Student: The target is a SnoaL-like domain-containing protein from Burkholderiaceae, possibly just one domain of it: MMTQEEISSAERACCRLVDEYCYAVDDCDADRFVEVFTADAVWDREGHAPLTGHEQLRAFFTGRRTDITTLHLCSNVLVNVLDADSATGRSYVTVFRSEGLAHREGLPPAIPDLVAQYTDDYRRTAHGWRIARRKVSVRFRGKG

The starting minibinder is: GAEEEFRITIWALENALADPDGEDARGTLAFAMLAAKKMSKGHKKEVNKVIKEVKKAIKKAANK

The two are predicted to dock like this:
Amino acid sequence: MMTQEEISSAERACCRLVDEYCYAVDDCDADRFVEVFTADAVWDREGHAPLTGHEQLRAFFTGRRTDITTLHLCSNVLVNVLDADSATGRSYVTVFRSEGLAHREGLPPAIPDLVAQYTDDYRRTAHGWRIARRKVSVRFRGKG
Amino acid sequence: GAEEEFRITIWALENALADPDGEDARGTLAFAMLAAKKMSKGHKKEVNKVIKEVKKAIKKAANK
Repeated sequence: MMTQEEISSAERACCRLVDEYCYAVDDCDADRFVEVFTADAVWDREGHAPLTGHEQLRAFFTGRRTDITTLHLCSNVLVNVLDADSATGRSYVTVFRSEGLAHREGLPPAIPDLVAQYTDDYRRTAHGWRIARRKVSVRFRGKG
Repeated sequence: GAEEEFRITIWALENALADPDGEDARGTLAFAMLAAKKMSKGHKKEVNKVIKEVKKAIKKAANK
């Protein structure tokens, strides 16, 4: 049985993963991106092929266009610790996105590209808490 | 299973083919090439065929 202190510590660690994911993506940092996930994690964007494991995640991430700049703002983070080694979570993310080189001559408009919901499973590994599964459900898409 | 992985990979490549200038096309190509290495001979042949089409479409889109 977990103590309240252990539950709070697990919650904090999982909330940290939500933020670390956002920075890893926005920093275009493939090593940090895969490290927020368990070795067998599933990254499942609705409408896209699910990716399983660090090898697939890294290949996908490093193969993306290099002229895209993003900023992910995560919010409304709720984590439910199930036991010493597992938790679930949900959060919203507002994503700003700029393509090409337009922002180099001025700032792009502050208009969200999309707003999505993350539905997460977290697992405690020998190296700390990681995302075992992330489902991305787009709820709003910008263009005006 | 193996048949499901094949179908998902083909589906992903077809999406990339439909939007070769999209942000995900190159990453999808990279994922598919990796997945194909682990497939049966027949599935690998079919996936590699679509991979070639996606590579061609990406190159054409980049030259616009």

Where do they meet?

Tutor: The binder's first two helices and connecting loop cover the target's G47–L51 loop, its helix from E55 to G63, and nearby arginines R45, R64, R65 and R97. All structures and binding outcomes here are computed, and none has been measured. Each design makes swaps in the template, meaning the best binder so far.

Student: Take E5D/K38V. Binder E5 has no steady contact, while K38 forms a salt bridge with target E55. How does this compare with the template?

Tutor: It is predicted to bind worse, with no reliable pose. Valine cannot pair with an acid, which may explain the loss.

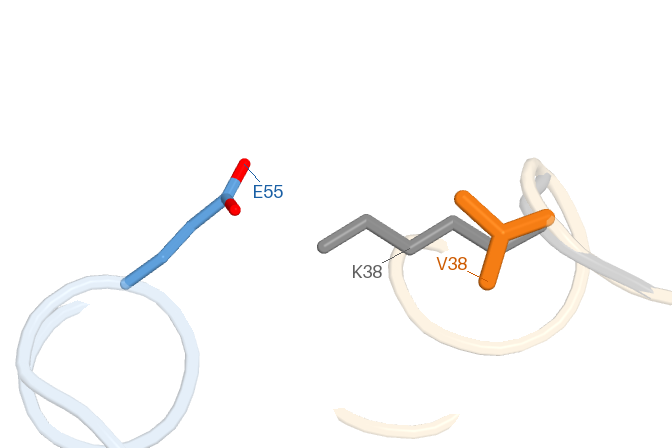
K38V overlaid on the earlier pose near E55, with the old side chain gray, the new one orange and target residues blue. Dashes in these pictures mark polar contacts in a single prediction; the text follows the consensus of the predictions, so the two can differ.

Student: Does L34F/E53Q bind better? L34 rests against target E55 and Q56, and binder E53 makes no lasting contact.

Tutor: No, the prediction is worse, and the placement is uncertain. A rigid ring may fit that helix surface less well than leucine.

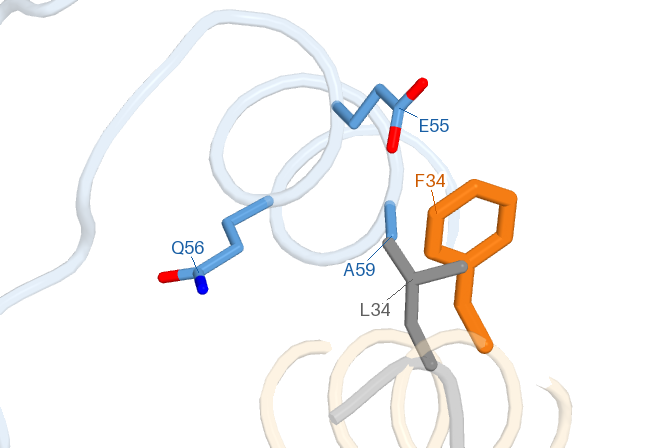
L34F beside target E55, Q56 and A59.

Student: Does A12G/D24N reduce affinity? A12 grazes target A49; D24 pairs with R45, hydrogen-bonds to H48 and touches F60.

Tutor: Yes, predicted affinity falls, and no clear pose emerges. Asparagine removes a charge facing arginine and glycine can loosen a helix, so either could be responsible.

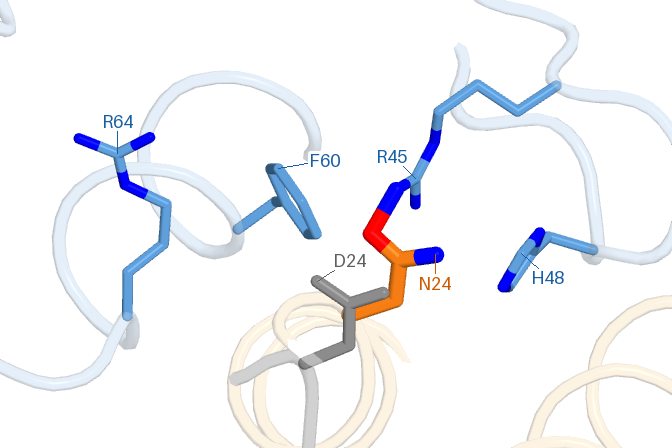
D24N with target R45, H48, F60 and R64.

Student: In W11M/F31Y, the original W11 lies on target G47, H48 and A49, and F31 on A49, L51 and Q56. How does it compare?

Tutor: Modelled binding is worse, without a dependable pose. Methionine lacks tryptophan's broad face for covering the loop, though the tyrosine could also matter.

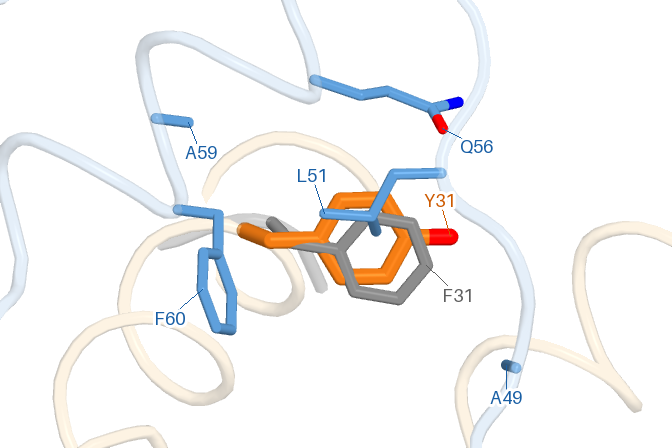
F31Y among target A49, L51, Q56 and F60.

Student: Is E23V/G27K better? E23 forms salt bridges with target R64 and R97 and touches I68; G27 shares a backbone hydrogen bond with G63.

Tutor: No, it is predicted to be worse and finds no settled position. An acid disappears, and lysine may crowd a close backbone approach.

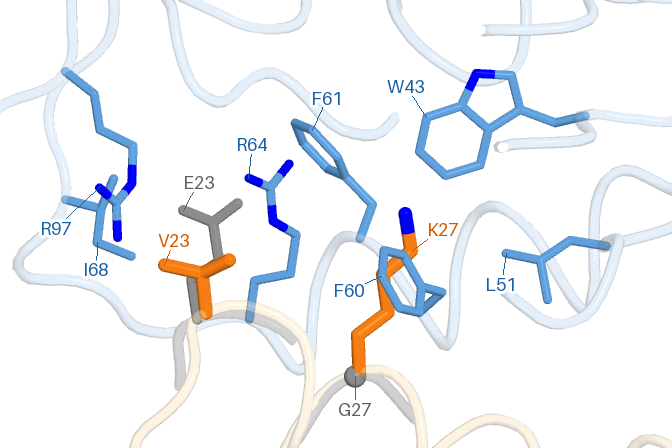
E23V/G27K overlaid on the earlier pose near target F60, R64, I68 and R97.

Student: Does G22K/G27F weaken binding? G22 only brushes target R65, and G27 has that bond to G63.

Tutor: Yes, expected binding weakens, with the pose unresolved. Position 27 may have no room for a large side chain, though lysine near the target's arginines could hurt too.

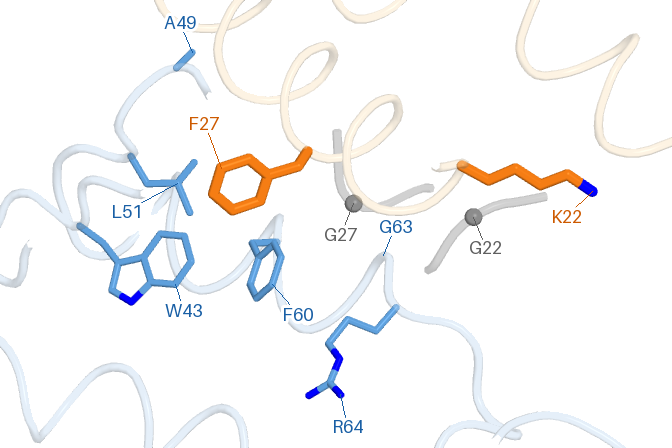
G22K/G27F near target L51, F60, G63 and R64.

Student: How does T28R/F31N compare? T28 just reaches target F60, and F31 covers A49, L51 and Q56.

Tutor: It is predicted to bind worse, with no trustworthy pose. Arginine might repel target R45, and asparagine offers little to a nonpolar patch.

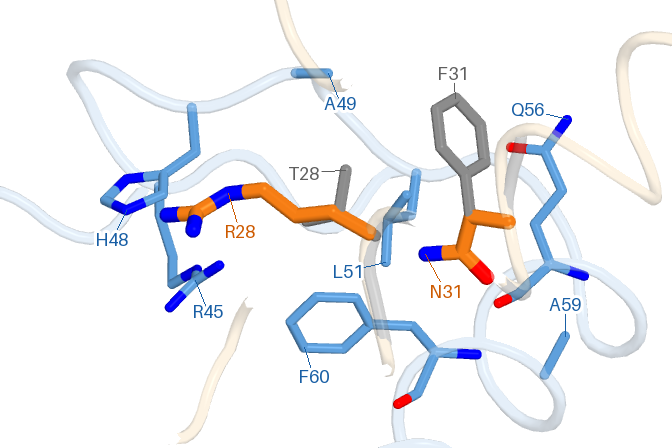
T28R/F31N overlaid on the earlier pose near target R45, L51, Q56 and F60.

Student: Does F31Y/A35M bind better? F31 sits on that same patch, and A35 has no steady contact.

Tutor: Yes, far better by prediction, and it becomes the template. Y31 keeps the ring's contacts while M35 reaches target Q56. Methionine's length plausibly extends the interface, though neither swap is tested alone. Tyrosine is evidently tolerated here, casting suspicion on W11M in the earlier pair.

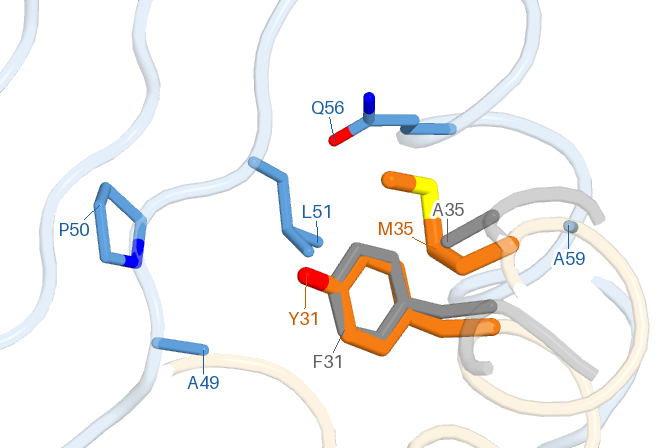
F31Y/A35M against target A49, L51 and Q56.

Student: Does R26Y/L34Q reduce affinity? R26 leans on target R65, and L34 on E55, Q56 and A59.

Tutor: Yes, computed affinity drops sharply, and the pose becomes unreliable. Polar glutamine may cover the helix poorly, but R26Y could share the blame.

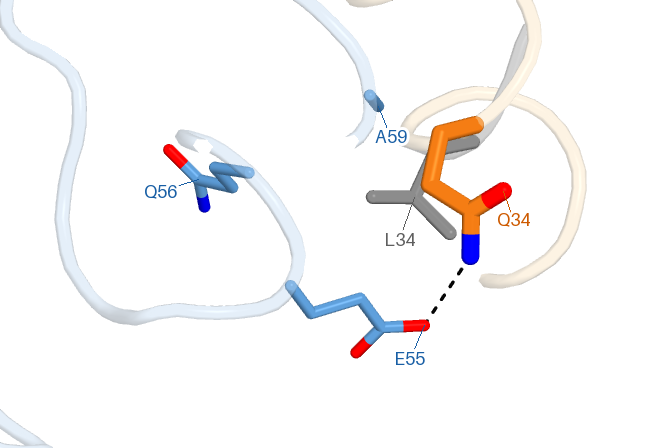
L34Q beside target E55, Q56 and A59.

Student: How does W11H/D21Y compare? W11 covers target G47 through A49, and D21 holds R65 through a salt bridge and a backbone hydrogen bond.

Tutor: Predicted binding is far worse. Neither new residue keeps a steady contact, so the smaller ring and missing charge probably release two attachment points.

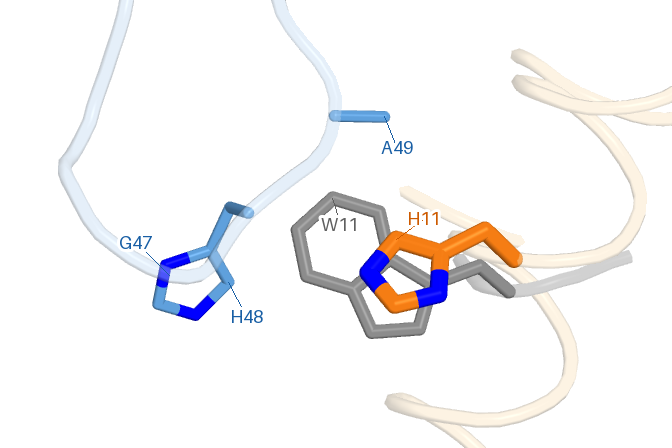
W11H by target G47, H48 and A49.

Student: Is M35A/N48L better? M35 touches target Q56, while binder N48, in the third helix, has no regular partner.

Tutor: No, it is modelled as far worse, with no convincing pose. That fits position 35 needing length to reach Q56, although N48L might disturb the binder itself.

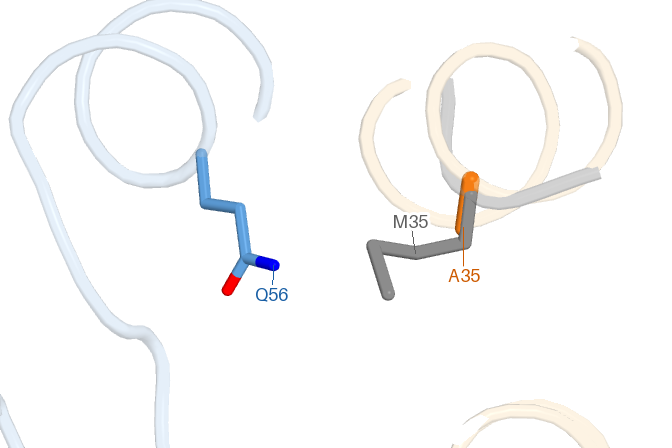
M35A opposite target Q56.

Student: Does N15L/Y31M cost affinity? N15 hydrogen-bonds to the target's G47 backbone, and Y31 contacts A49, L51 and Q56.

Tutor: No, predicted affinity rises, making this the template. L15 meets target H48, and M31 nestles against L51, Q56 and F60. Binder I8 shifts from A49 to P50, while W11 loses G47 and L34 loses Q56. Flexible nonpolar packing may outweigh the lost hydrogen bond, but the credit cannot be divided.

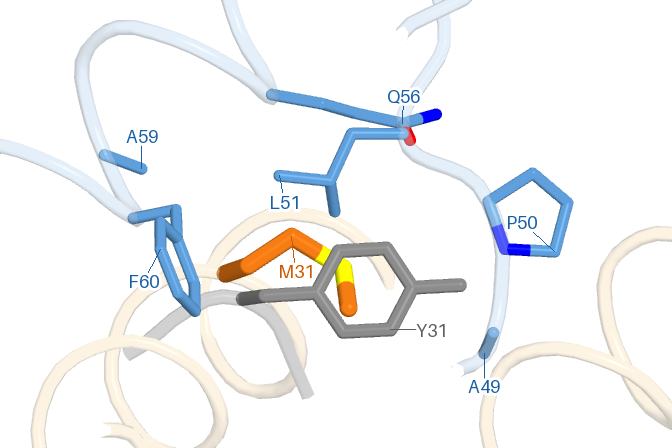
Y31M among target L51, Q56 and F60.

Student: How does T28Y compare? The threonine makes only glancing contact with target F60.

Tutor: It is predicted to bind far better and is carried forward. Y28 hydrogen-bonds to target R45 and lies against H48 and F60. Binder L15 gains A49 and E23 gains bonds to R64 and R65, while M31 leaves F60. This swap stands alone, so it earns the credit: its ring probably fills spare space while its hydroxyl reaches a polar partner.

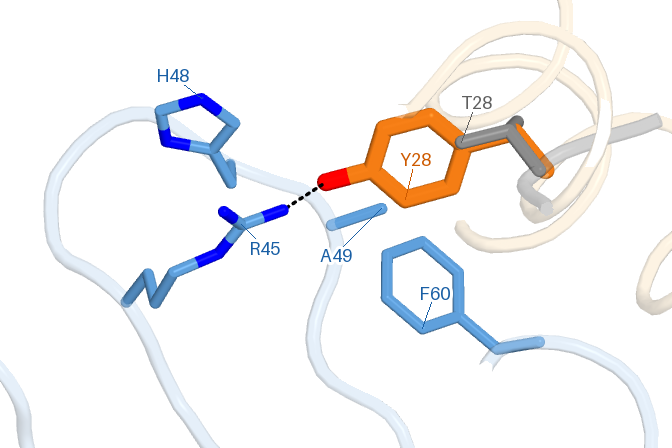
T28Y with target R45, H48, A49 and F60.

Student: Does M31W/L34Q bind better? M31 contacts target L51 and Q56, and L34 contacts E55 and Q56.

Tutor: No, the prediction is far worse. W31 adds F60 and a hydrogen bond to Q56, but Q34 touches only A59. Binder D24 loses a salt bridge to R64, and A30 loses A59. The bulky ring may displace the helix, or glutamine may again be a poor substitute.

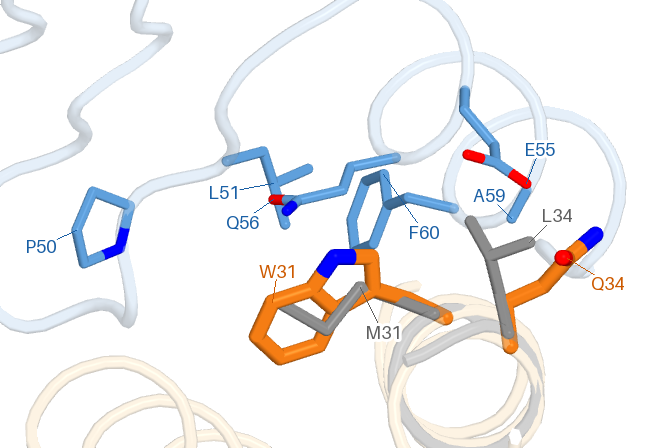
M31W/L34Q near target L51, E55, Q56, A59 and F60.

Student: Does E23Q/E46I reduce affinity? E23 pairs with target R64 and R97, touches I68 and bonds to R65 backbone to backbone. Binder E46 has no steady contact.

Tutor: No, predicted affinity holds about level, and the template stays. Q23 hydrogen-bonds to R64 and keeps I68 and the backbone bond; I46 stays uninvolved. Shape and hydrogen bonding may matter more than charge here.

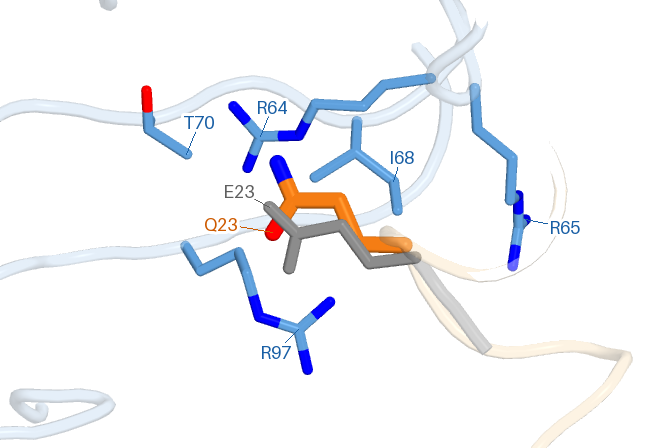
E23Q near target R64, R65, I68 and R97.

Student: How does A2P compare? A2 makes no lasting target contact.

Tutor: Expected binding is comparable, so the template is unchanged. Proline finds no partner either, and is often tolerated at a helix's start.

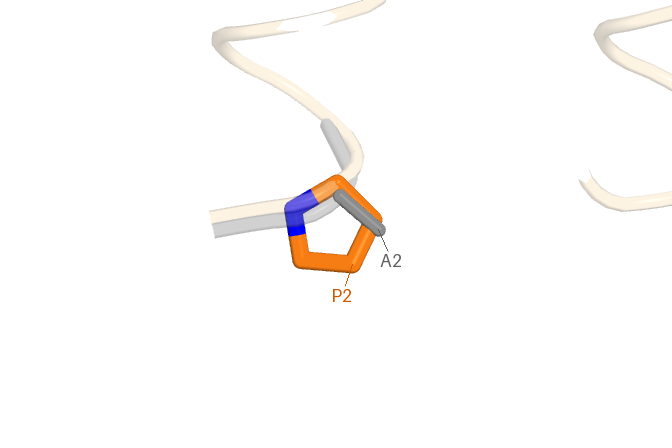
A2P, with no target residue close enough to draw.

Student: Is W11I/K38Y better? W11 spans target G47 through P50, and K38 pairs with E55.

Tutor: No, it is predicted to be worse. I11 merely skims A49, and Y38 offers E55 a hydrogen bond in place of the salt bridge. Binder Y28 gains bonds to H48 and A49 but stops packing against H48. Lost loop coverage and lost charge could both contribute.

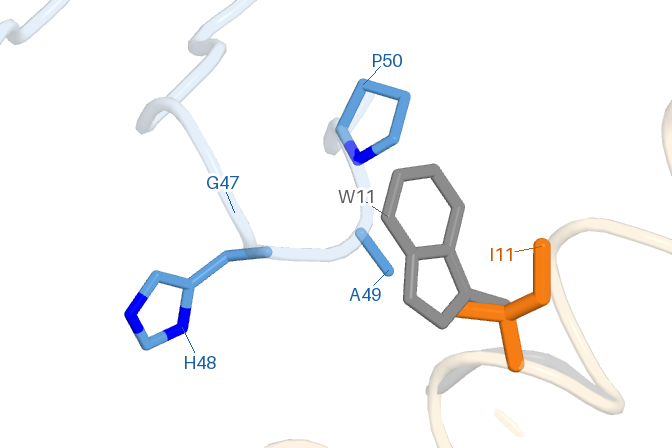
W11I beside target G47, H48, A49 and P50.

Student: Which design is best overall?

Tutor: The one carrying N15L/T28Y/F31M/A35M, with a confidently modelled interface and far better predicted binding than the start: GAEEEFRITIWALELALADPDGEDARGYLAMAMLMAKKMSKGHKKEVNKVIKEVKKAIKKAANK

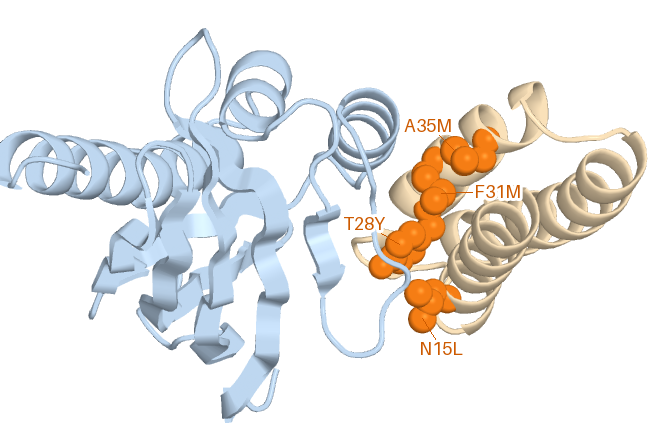
The final complex, with the target pale blue, the binder pale orange and side chains changed from the start as orange spheres.

Student: So what does this target want?

Tutor: The predictions favor tyrosine at binder position 28, reaching target R45, H48 and F60; that is the clearest evidence. The rest comes from paired swaps and is less certain. They favor broad W11 and nonpolar L15 over the target's loop, with M31, L34 and M35 along L51, E55 and Q56. Acids at 21 and 24 suit the target's arginines, K38 suits E55, and position 23 accepts glutamate or glutamine. They argue against shrinking 11 or 35, adding bulk at G27, putting asparagine or tryptophan at 31, and replacing L34 with glutamine or phenylalanine.